The target is a nucleotidyltransferase from Gammaproteobacteria.

Target sequence: MNANPDRWKQRLQNLIKAQQRLKRACAQESYSELELAGLVQTFEFSFELTWKTLKDLLEFEGFDVASPRSVFRTALEAKHLSSEQCEIMLEALIKRNLLAHTYDESNVLEAQSLILESFSPVIEQITQSLESKSLETKH

Starting nanobody sequence: QLQLVESGGGLVQAGGSMRLSCAASGFSGILVMGWHRQAPGKQRELVAKIALVFTTYDDSVKGRFTISRDNTKNTVYLQMNSLKVEDTAVYYCAARQYLNGTKLDYWGQGTQVTVSS

This is the structural model for those sequences.
């Protein structure tokens, strides 16, 4: 099956924009309740684009992957992620799913800490790595 | 009652190793812990921090220092290898908590690390 070689690069452009918005959202020293909801939404959007961009890259390379969990683990095996990055993104998956089912104040405050201190920095690292890869494989 | 209890400092020869420990008690939901240091006449600077398994190191200690955390005890460790005289400083344990959307930092009392040549 032939994959479109530009599909993952096209999604990467959206990921870059989303990651920049997430980084800006993380720059505040304090957050209102509304701003915390916005931070969570911005994180969820960047998370979605991250795993889907990795999925498109892996499919371009000939892997069959379907779920976020399988994408992150396959990306580690294919050396697109470090072990640390994979562990953090698997934790991000757990917290994203928790917030989708049980959105309460306690979960949002825990998510704030994780987004600001772990998830956003790792998403930035992955985005920058993918950006570098897109330049190396330019046709 | 919020406490950070540090241990493990002291005197060590250059090239030697030392392990610092910091136990956090009274905190609910601490996800970020770390170490800062302050040498005489200098500002306090980040040495290492850990959030989940995501670690951050100052460039001057990369490859020599390792931060780790015991998730069951809210305890963070700093393994310091290949110590240099310039590592001499007061080392402070730090914990970060978020309350009502506001970042709050907590500090230990500090422990002296002295590296002799």
């Amino acid at each position: 099956m032939n994959a479109n070689p530009d599909r993952w690069k096209q999604r990467l452009q959206n990921l870059i924009k989303a990651q920049q918005r997430l980084k800006r959202a993380c720059a505040q020293e304090s957050y209102s309740e509304l701003e915390l909801a916005g931070l969570v939404q911005t994180f969820e959007f960047s998370f979605e684009l991250t795993w889907k961009t990795l999925k498109d890259l892996l499919e371009f390379e000939g892997f069959d992957v379907a779920s976020p969990r399988s994408v992150f683990r396959t990306a580690l095996e294919a050396k697109h992620l470090s072990s640390e990055q994979c562990e953090i993104m698997l934790e991000a998956l757990i917290k994203r799913n928790l917030l989708a089912h049980t959105y309460d104040e306690s979960n949002v405050l825990e998510a704030q800490s994780l987004i600001l201190e772990s998830f956003s920095p790792v998403i930035e690292q992955i985005t920058q790595s993918l950006e570098s890869k897109s330049l190396e494989t330019k046709h | 009652q919020l406490q950070l209890v540090e241990s493990g400092g002291g005197l060590v020869q250059a090239g030697g190793s030392m392990r610092l420990s910091c136990a956090a008690s009274g905190f609910s939901g601490i996800l970020v812990m770390g170490w800062h240091r302050q040498a005489p006449g200098k500002q306090r600077e980040l040495v290492a921090k850990i959030a989940l398994v995501f670690t951050t190191y100052d460039d001057s200690v990369k490859g020599r220092f390792t931060i780790s955390r015991d998730n069951t005890k809210n305890t963070v460790y700093l393994q310091m290898n290949s110590l240099k005289v310039e590592d001499t400083a007061v080392y402070y344990c730090a914990a970060r908590q978020y309350l009502n959307g506001t970042k709050l930092d907590y500090w230990g009392q500090g422990t002296q690390v002295t590296v002799s040549s």

All structures and binding effects described here come from computation, not from measurement.

Trial 1 changes the binder's V to W at position 53 and F to Y at position 54, both in CDR2. Predicted affinity is lower than for the parent, meaning the best design so far, here the starting nanobody. In the parent, V53 rests against target E87 and I88, while F54 lies across target I88, S118, P121, V122 and Q125. The variant cannot be placed reliably, so its contacts are unknown. The larger side chains may crowd these helices, but neither can be blamed individually.

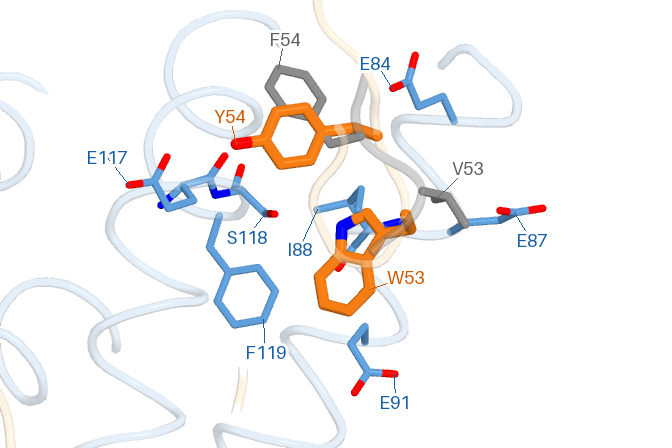
V to W at 53 and F to Y at 54, laid onto the parent's pose near target E87, I88 and S118, with old side chains gray, new ones orange and target residues blue. Throughout, dashed lines are the polar contacts of just the one model drawn; a bond that most other predictions lack is treated as absent in the text.

Trial 2, Y to D at position 98 in CDR3, seems to hurt predicted binding. The parent's tyrosine lies along target Q112, S113, L116 and E117, and hydrogen bonds to E117. No dependable pose emerges for the variant. Aspartate probably covers too little of this helix, and it would bring a negative charge near the target's glutamate.

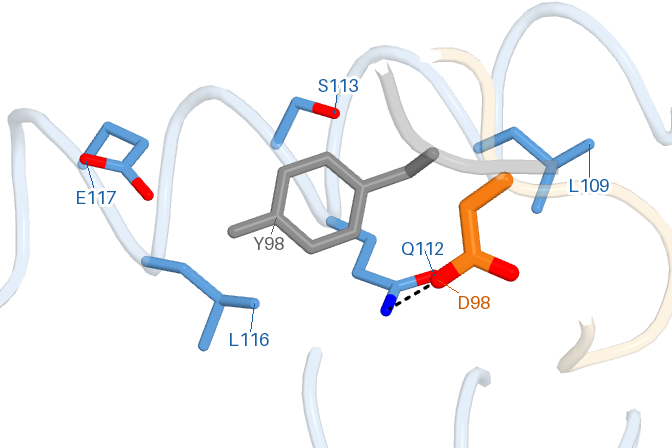
Y to D at position 98, with target Q112, S113, L116 and E117.

Trial 3 combines F to Q at position 54 with T to K at position 55, and computed affinity falls relative to the parent. Binder F54 covers a largely nonpolar patch around target I88, P121 and V122, and binder T55 makes a backbone hydrogen bond to target E84. The variant's placement is uncertain. A polar glutamine may suit the patch poorly, though its effect cannot be separated from the lysine's.

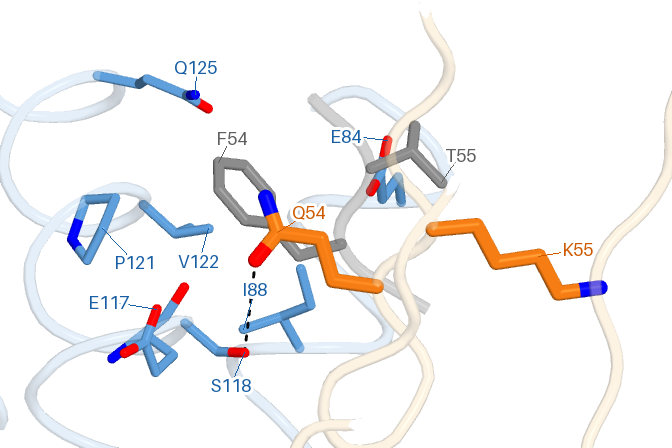
F to Q at 54 and T to K at 55, with target E84, I88, P121 and V122.

Trial 4, Y to H at position 98, is predicted to be a setback. Histidine keeps a ring and can form hydrogen bonds, yet the variant has no trustworthy pose. Being shorter, it may be unable both to cover target Q112, S113 and L116 and to bond with E117 as tyrosine does.

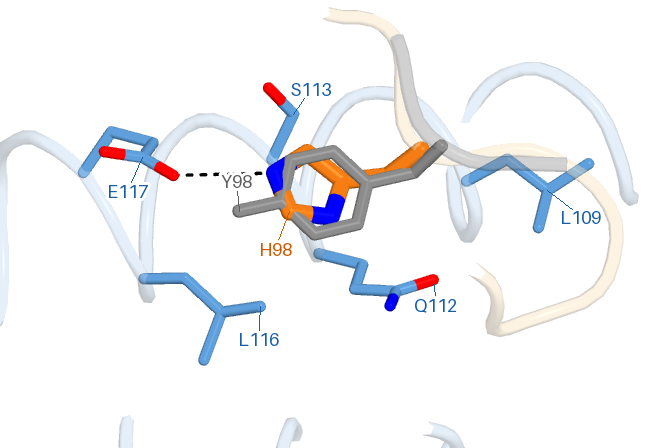
Y to H at position 98, beside target Q112, S113, L116 and E117.

Trial 5 sets L to G at position 52 against the parent, and modelled binding is about the same. This CDR2 leucine touches target I88, E91 and L114, whereas glycine holds no lasting contact. Elsewhere, binder T102 gains a hydrogen bond to target S30, and binder F54 loses touch with target Q125. Leucine's contacts apparently bring little net benefit, so touching the target need not mean contributing to binding. The parent is kept.

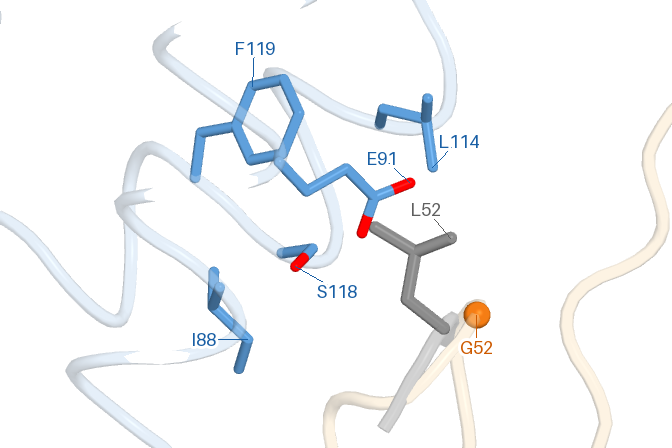
L to G at position 52, with target I88, E91 and L114.

Trial 6 substitutes K to A at position 103, and one would expect this variant to bind more weakly than the parent. The CDR3 lysine forms a salt bridge with E29 in a target loop. Alanine has neither the charge nor the reach to replace it, which may be why the variant finds no convincing pose.

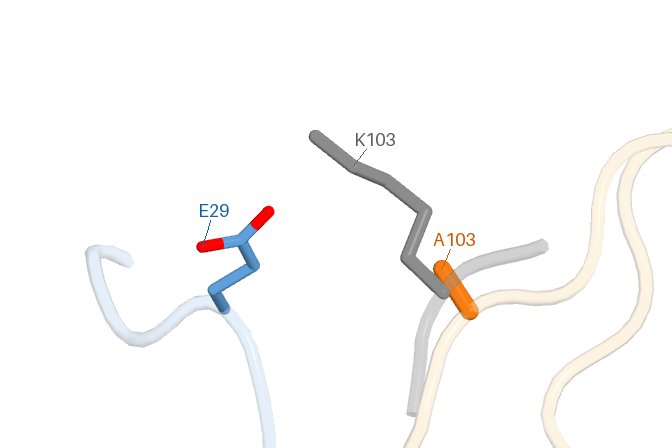
K to A at position 103, with target E29.

Trial 7 pairs L to M at position 52 with R to K at position 96. Predicted affinity is lower than the parent's. Binder L52 meets target I88, E91 and L114, and binder R96, in CDR3, forms a salt bridge with target E117; the new contacts cannot be established. Lysine keeps the charge but lacks arginine's broad hydrogen-bonding group. That could matter, although the methionine could also be responsible.

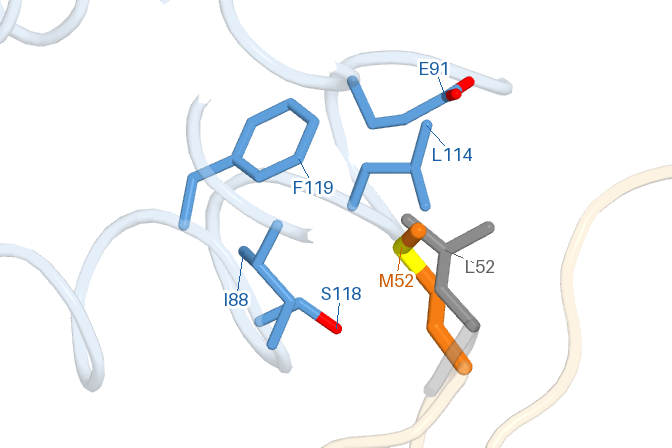
L to M at position 52, with target I88, E91 and L114.

Trial 8, Y to N at position 98, appears to weaken computed binding. The variant yields no reliable pose to compare with tyrosine's fit along the target helix bearing Q112 and E117. Asparagine resembles aspartate without the charge, so repulsion alone is unlikely to explain the losses here. What aspartate, histidine and asparagine all lack is the long, hydroxyl-tipped aromatic side chain.

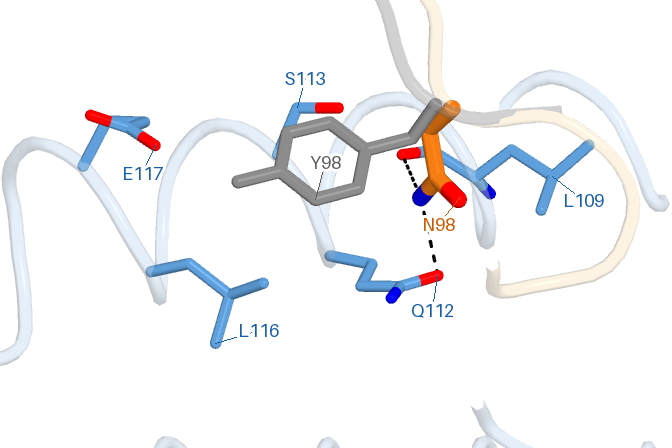
Y to N at position 98, near target Q112, S113, L116 and E117.

Trial 9 makes A to Y at position 51 and Y to R at position 98, and predicted affinity falls. Binder A51 sits against target E117 and makes a backbone hydrogen bond to S118, while binder Y98 also engages E117. Arginine might seem a natural partner for that glutamate, but the variant has no well-defined pose. Added bulk at 51, the missing ring at 98, or both could account for this.

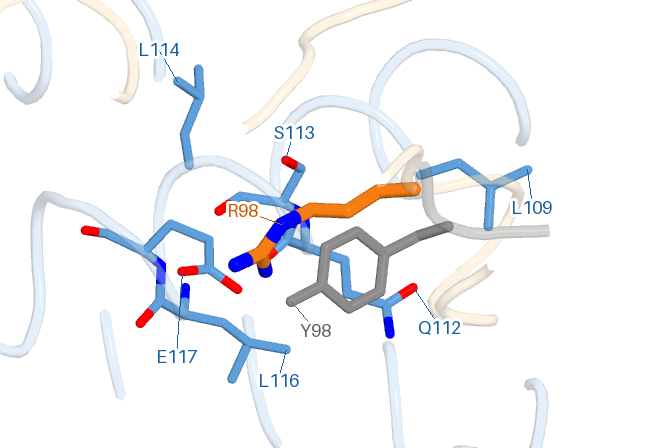
Y to R at position 98, laid onto the parent's pose near target S113, L116 and E117.

Trial 10, G to I at position 101, is likely a step backward for predicted binding. This CDR3 glycine uses its backbone to hydrogen bond with the backbone of target Y31 and with target Q112. Where the variant sits is unclear. Glycine permits close approaches and unusual backbone angles, and a branched isoleucine may interfere with either.

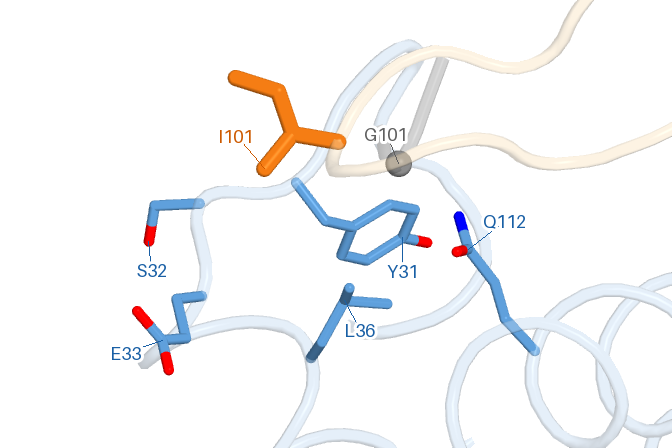
G to I at position 101, with target Y31, L36 and Q112.

Trial 11 compares R to T at position 96 with the parent, and its computed binding is inferior. Threonine is short and neutral, so it cannot reproduce arginine's salt bridge to target E117, and no firm pose results. Binder K49 also pairs with E117 in the parent, but apparently does not make the arginine dispensable.

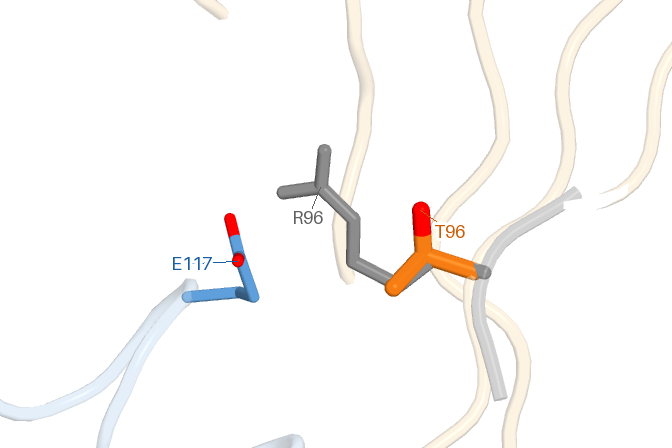
R to T at position 96, with target E117.

Trial 12 substitutes F to L at position 54, and one would expect this variant to bind more tightly than the parent. Leucine keeps phenylalanine's contacts with target I88 and V122 but gives up those with S118, P121 and Q125. Binder T102 gains a hydrogen bond to target S30, although that bond also appears in trial 5 without a net benefit. The contacts alone do not explain the gain; perhaps a smaller nonpolar side chain settles more easily between the helices. L54 is carried forward in the new parent.

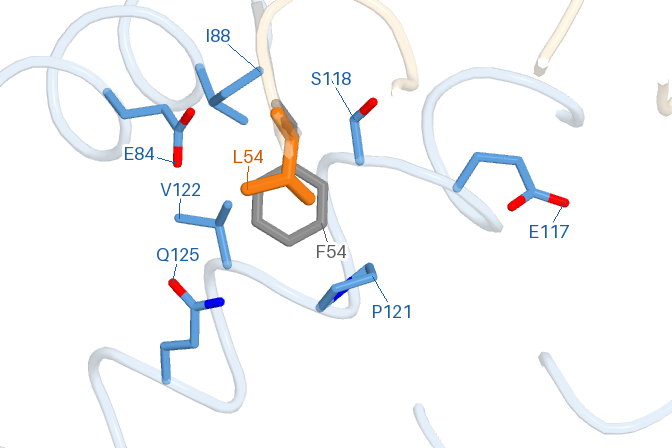
F to L at position 54, with target I88, S118, P121, V122 and Q125.

Trial 13 makes K to E at position 103, and predicted affinity is far lower than the parent's. The lysine holds target E29 through both a salt bridge and a hydrogen bond between backbones. The variant cannot be positioned with confidence, but reversing the charge plausibly turns attraction into repulsion.

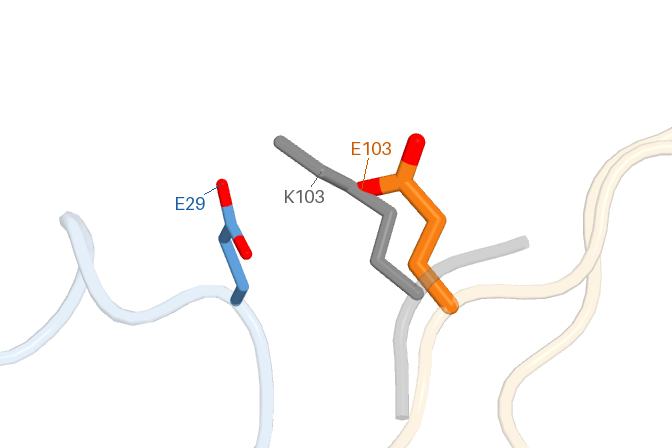
K to E at position 103, with target E29.

Trial 14, I to L at position 30 with T to S at position 102, seems neutral for predicted binding. In CDR1, binder I30 touches target L114, a contact that leucine does not maintain. Binder T102 rests against target S30 and hydrogen bonds to it, whereas serine only grazes target E29, S30 and Q112. These interactions appear to matter little, at least when changed together. Neither substitution is kept.

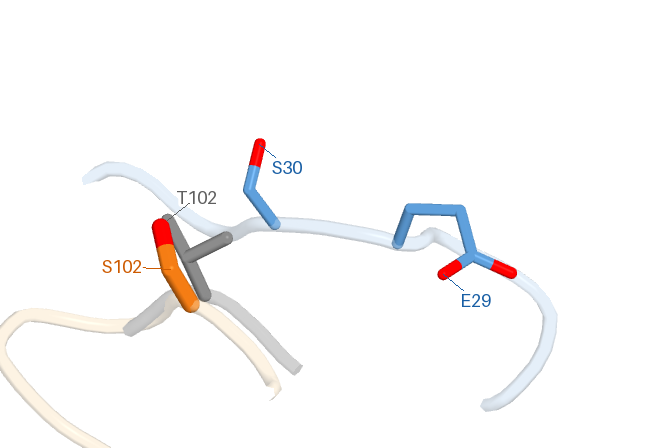
T to S at position 102, with target E29 and S30.

Trial 15 changes V to Y at position 53, and computed affinity rises relative to the parent. Valine touches target E87 and I88; tyrosine reaches across I88, E91, L114, S118 and F119 and hydrogen bonds to E91. A ring with a polar tip seems well matched to this nonpolar surface with an acidic edge.

The surroundings adjust too. Binder A51 loses its backbone hydrogen bond to target S118, and binder L52 leaves target I88. Binder K103 trades its salt bridge for hydrogen bonds to the backbone of target C26 and Q28 and contact with L116. Y53 joins L54 in the parent.

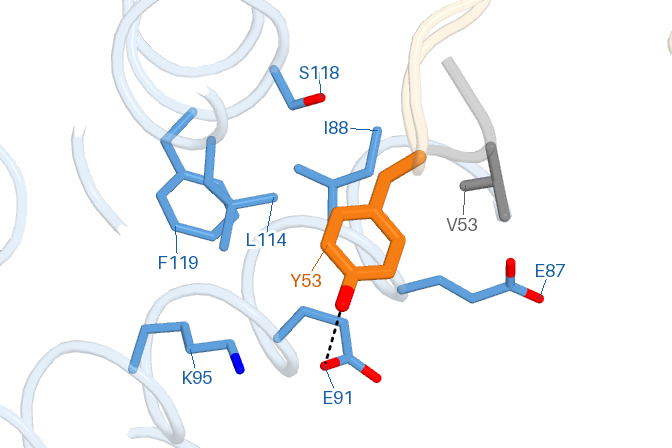
V to Y at position 53, with target I88, E91, L114, S118 and F119.

Trial 16, Y to I at position 53 with L to R at position 54, is predicted to be a large setback. Isoleucine touches the same target residues as tyrosine but loses the hydrogen bond to E91. Binder L54, in this parent, contacts target I88, S118, P121 and V122. Arginine gives up P121 and V122 while adding a salt bridge to target E84 and a hydrogen bond to the backbone of E117. Binder T55 also loses its backbone bond to E84. The new polar links apparently fail to repay what is lost, though neither substitution is tested alone.

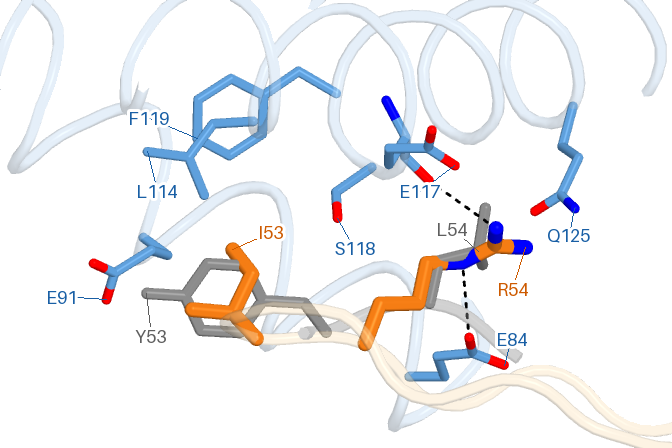
Y to I at 53 and L to R at 54, with target E84, E91, E117 and S118.

Trial 17 sets L to T at position 52 and K to R at position 103 against the parent, and modelled binding is superior. Threonine touches target L114 as leucine does. Arginine keeps the backbone bond to target E29 and restores the salt bridge, dropping lysine's contacts with C26, Q28 and L116. Binder Y53 and L54 both gain backbone hydrogen bonds to target S118, while binder T55 loses its own to target E84. This comparison cannot divide the credit, and both substitutions are carried forward.

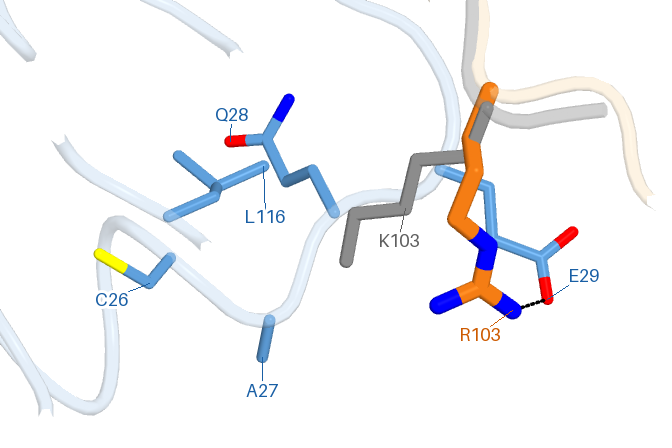
K to R at position 103, with target C26, Q28, E29 and L116.

Trial 18 makes T to L at position 52, and one would expect this variant to bind far more weakly than the parent. Either side chain touches target L114, but the neighbors shift. Binder Y53 and L54 lose their backbone hydrogen bonds to target S118, Y53 no longer rests against it, and binder T55 gains hydrogen bonds to target E84. With R103 held constant, this isolates the value of threonine, which probably acts by shaping CDR2 against the target. T52 stays.

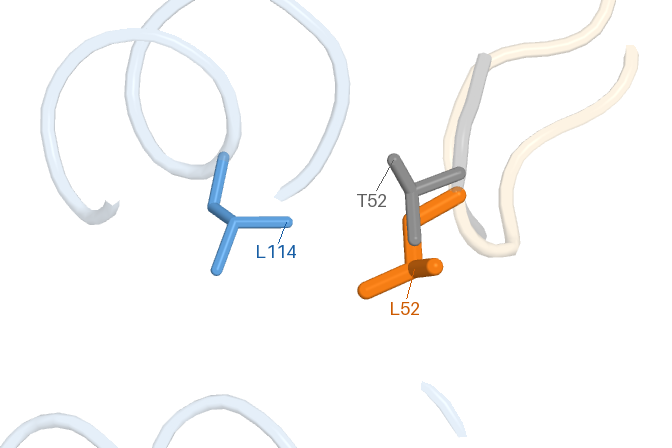
T to L at position 52, with target L114.

The best design overall is the variant from trial 17, carrying T52, Y53, L54 and R103. It is predicted to bind far better than the starting nanobody, and its interface is modelled with moderate confidence.

Final sequence: QLQLVESGGGLVQAGGSMRLSCAASGFSGILVMGWHRQAPGKQRELVAKIATYLTTYDDSVKGRFTISRDNTKNTVYLQMNSLKVEDTAVYYCAARQYLNGTRLDYWGQGTQVTVSS

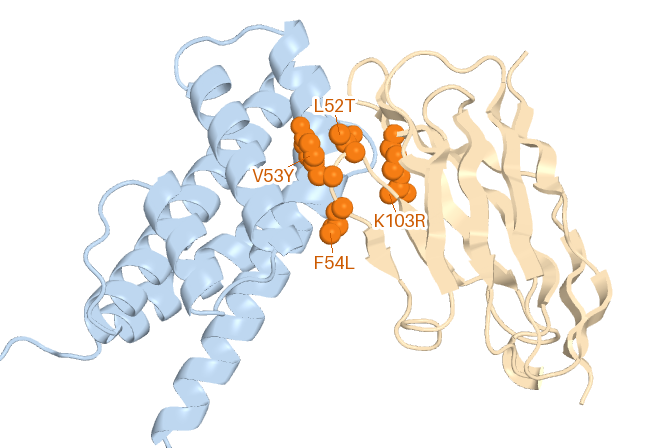
The whole final complex, with the target pale blue, the binder pale orange and side chains that differ from the start as orange spheres.

The predictions favor a binder that lays CDR2 against the target's helices while CDR3 spans from target E117 to the loop around E29. In CDR2, they favor tyrosine at 53, covering target I88, L114 and F119 and bonding to E91, and a moderately sized nonpolar leucine at 54, facing target I88, P121 and V122. Alongside these, threonine at 52 is preferred to leucine, apparently because it helps its neighbors form backbone bonds to target S118.

Target E117 is met by binder K49, R96 and Y98, and the predictions support keeping the arginine's charge and the tyrosine's full side chain; K49 is untested. At the target loop, they favor glycine at binder position 101 and a long, positive side chain at 103, with no separate evidence that arginine beats lysine.

They disfavor smaller polar residues at 98, threonine at 96, a bulky branch at 101, and alanine or especially glutamate at 103. Polar or charged residues at 54 also look unfavorable, although they appear only in paired substitutions.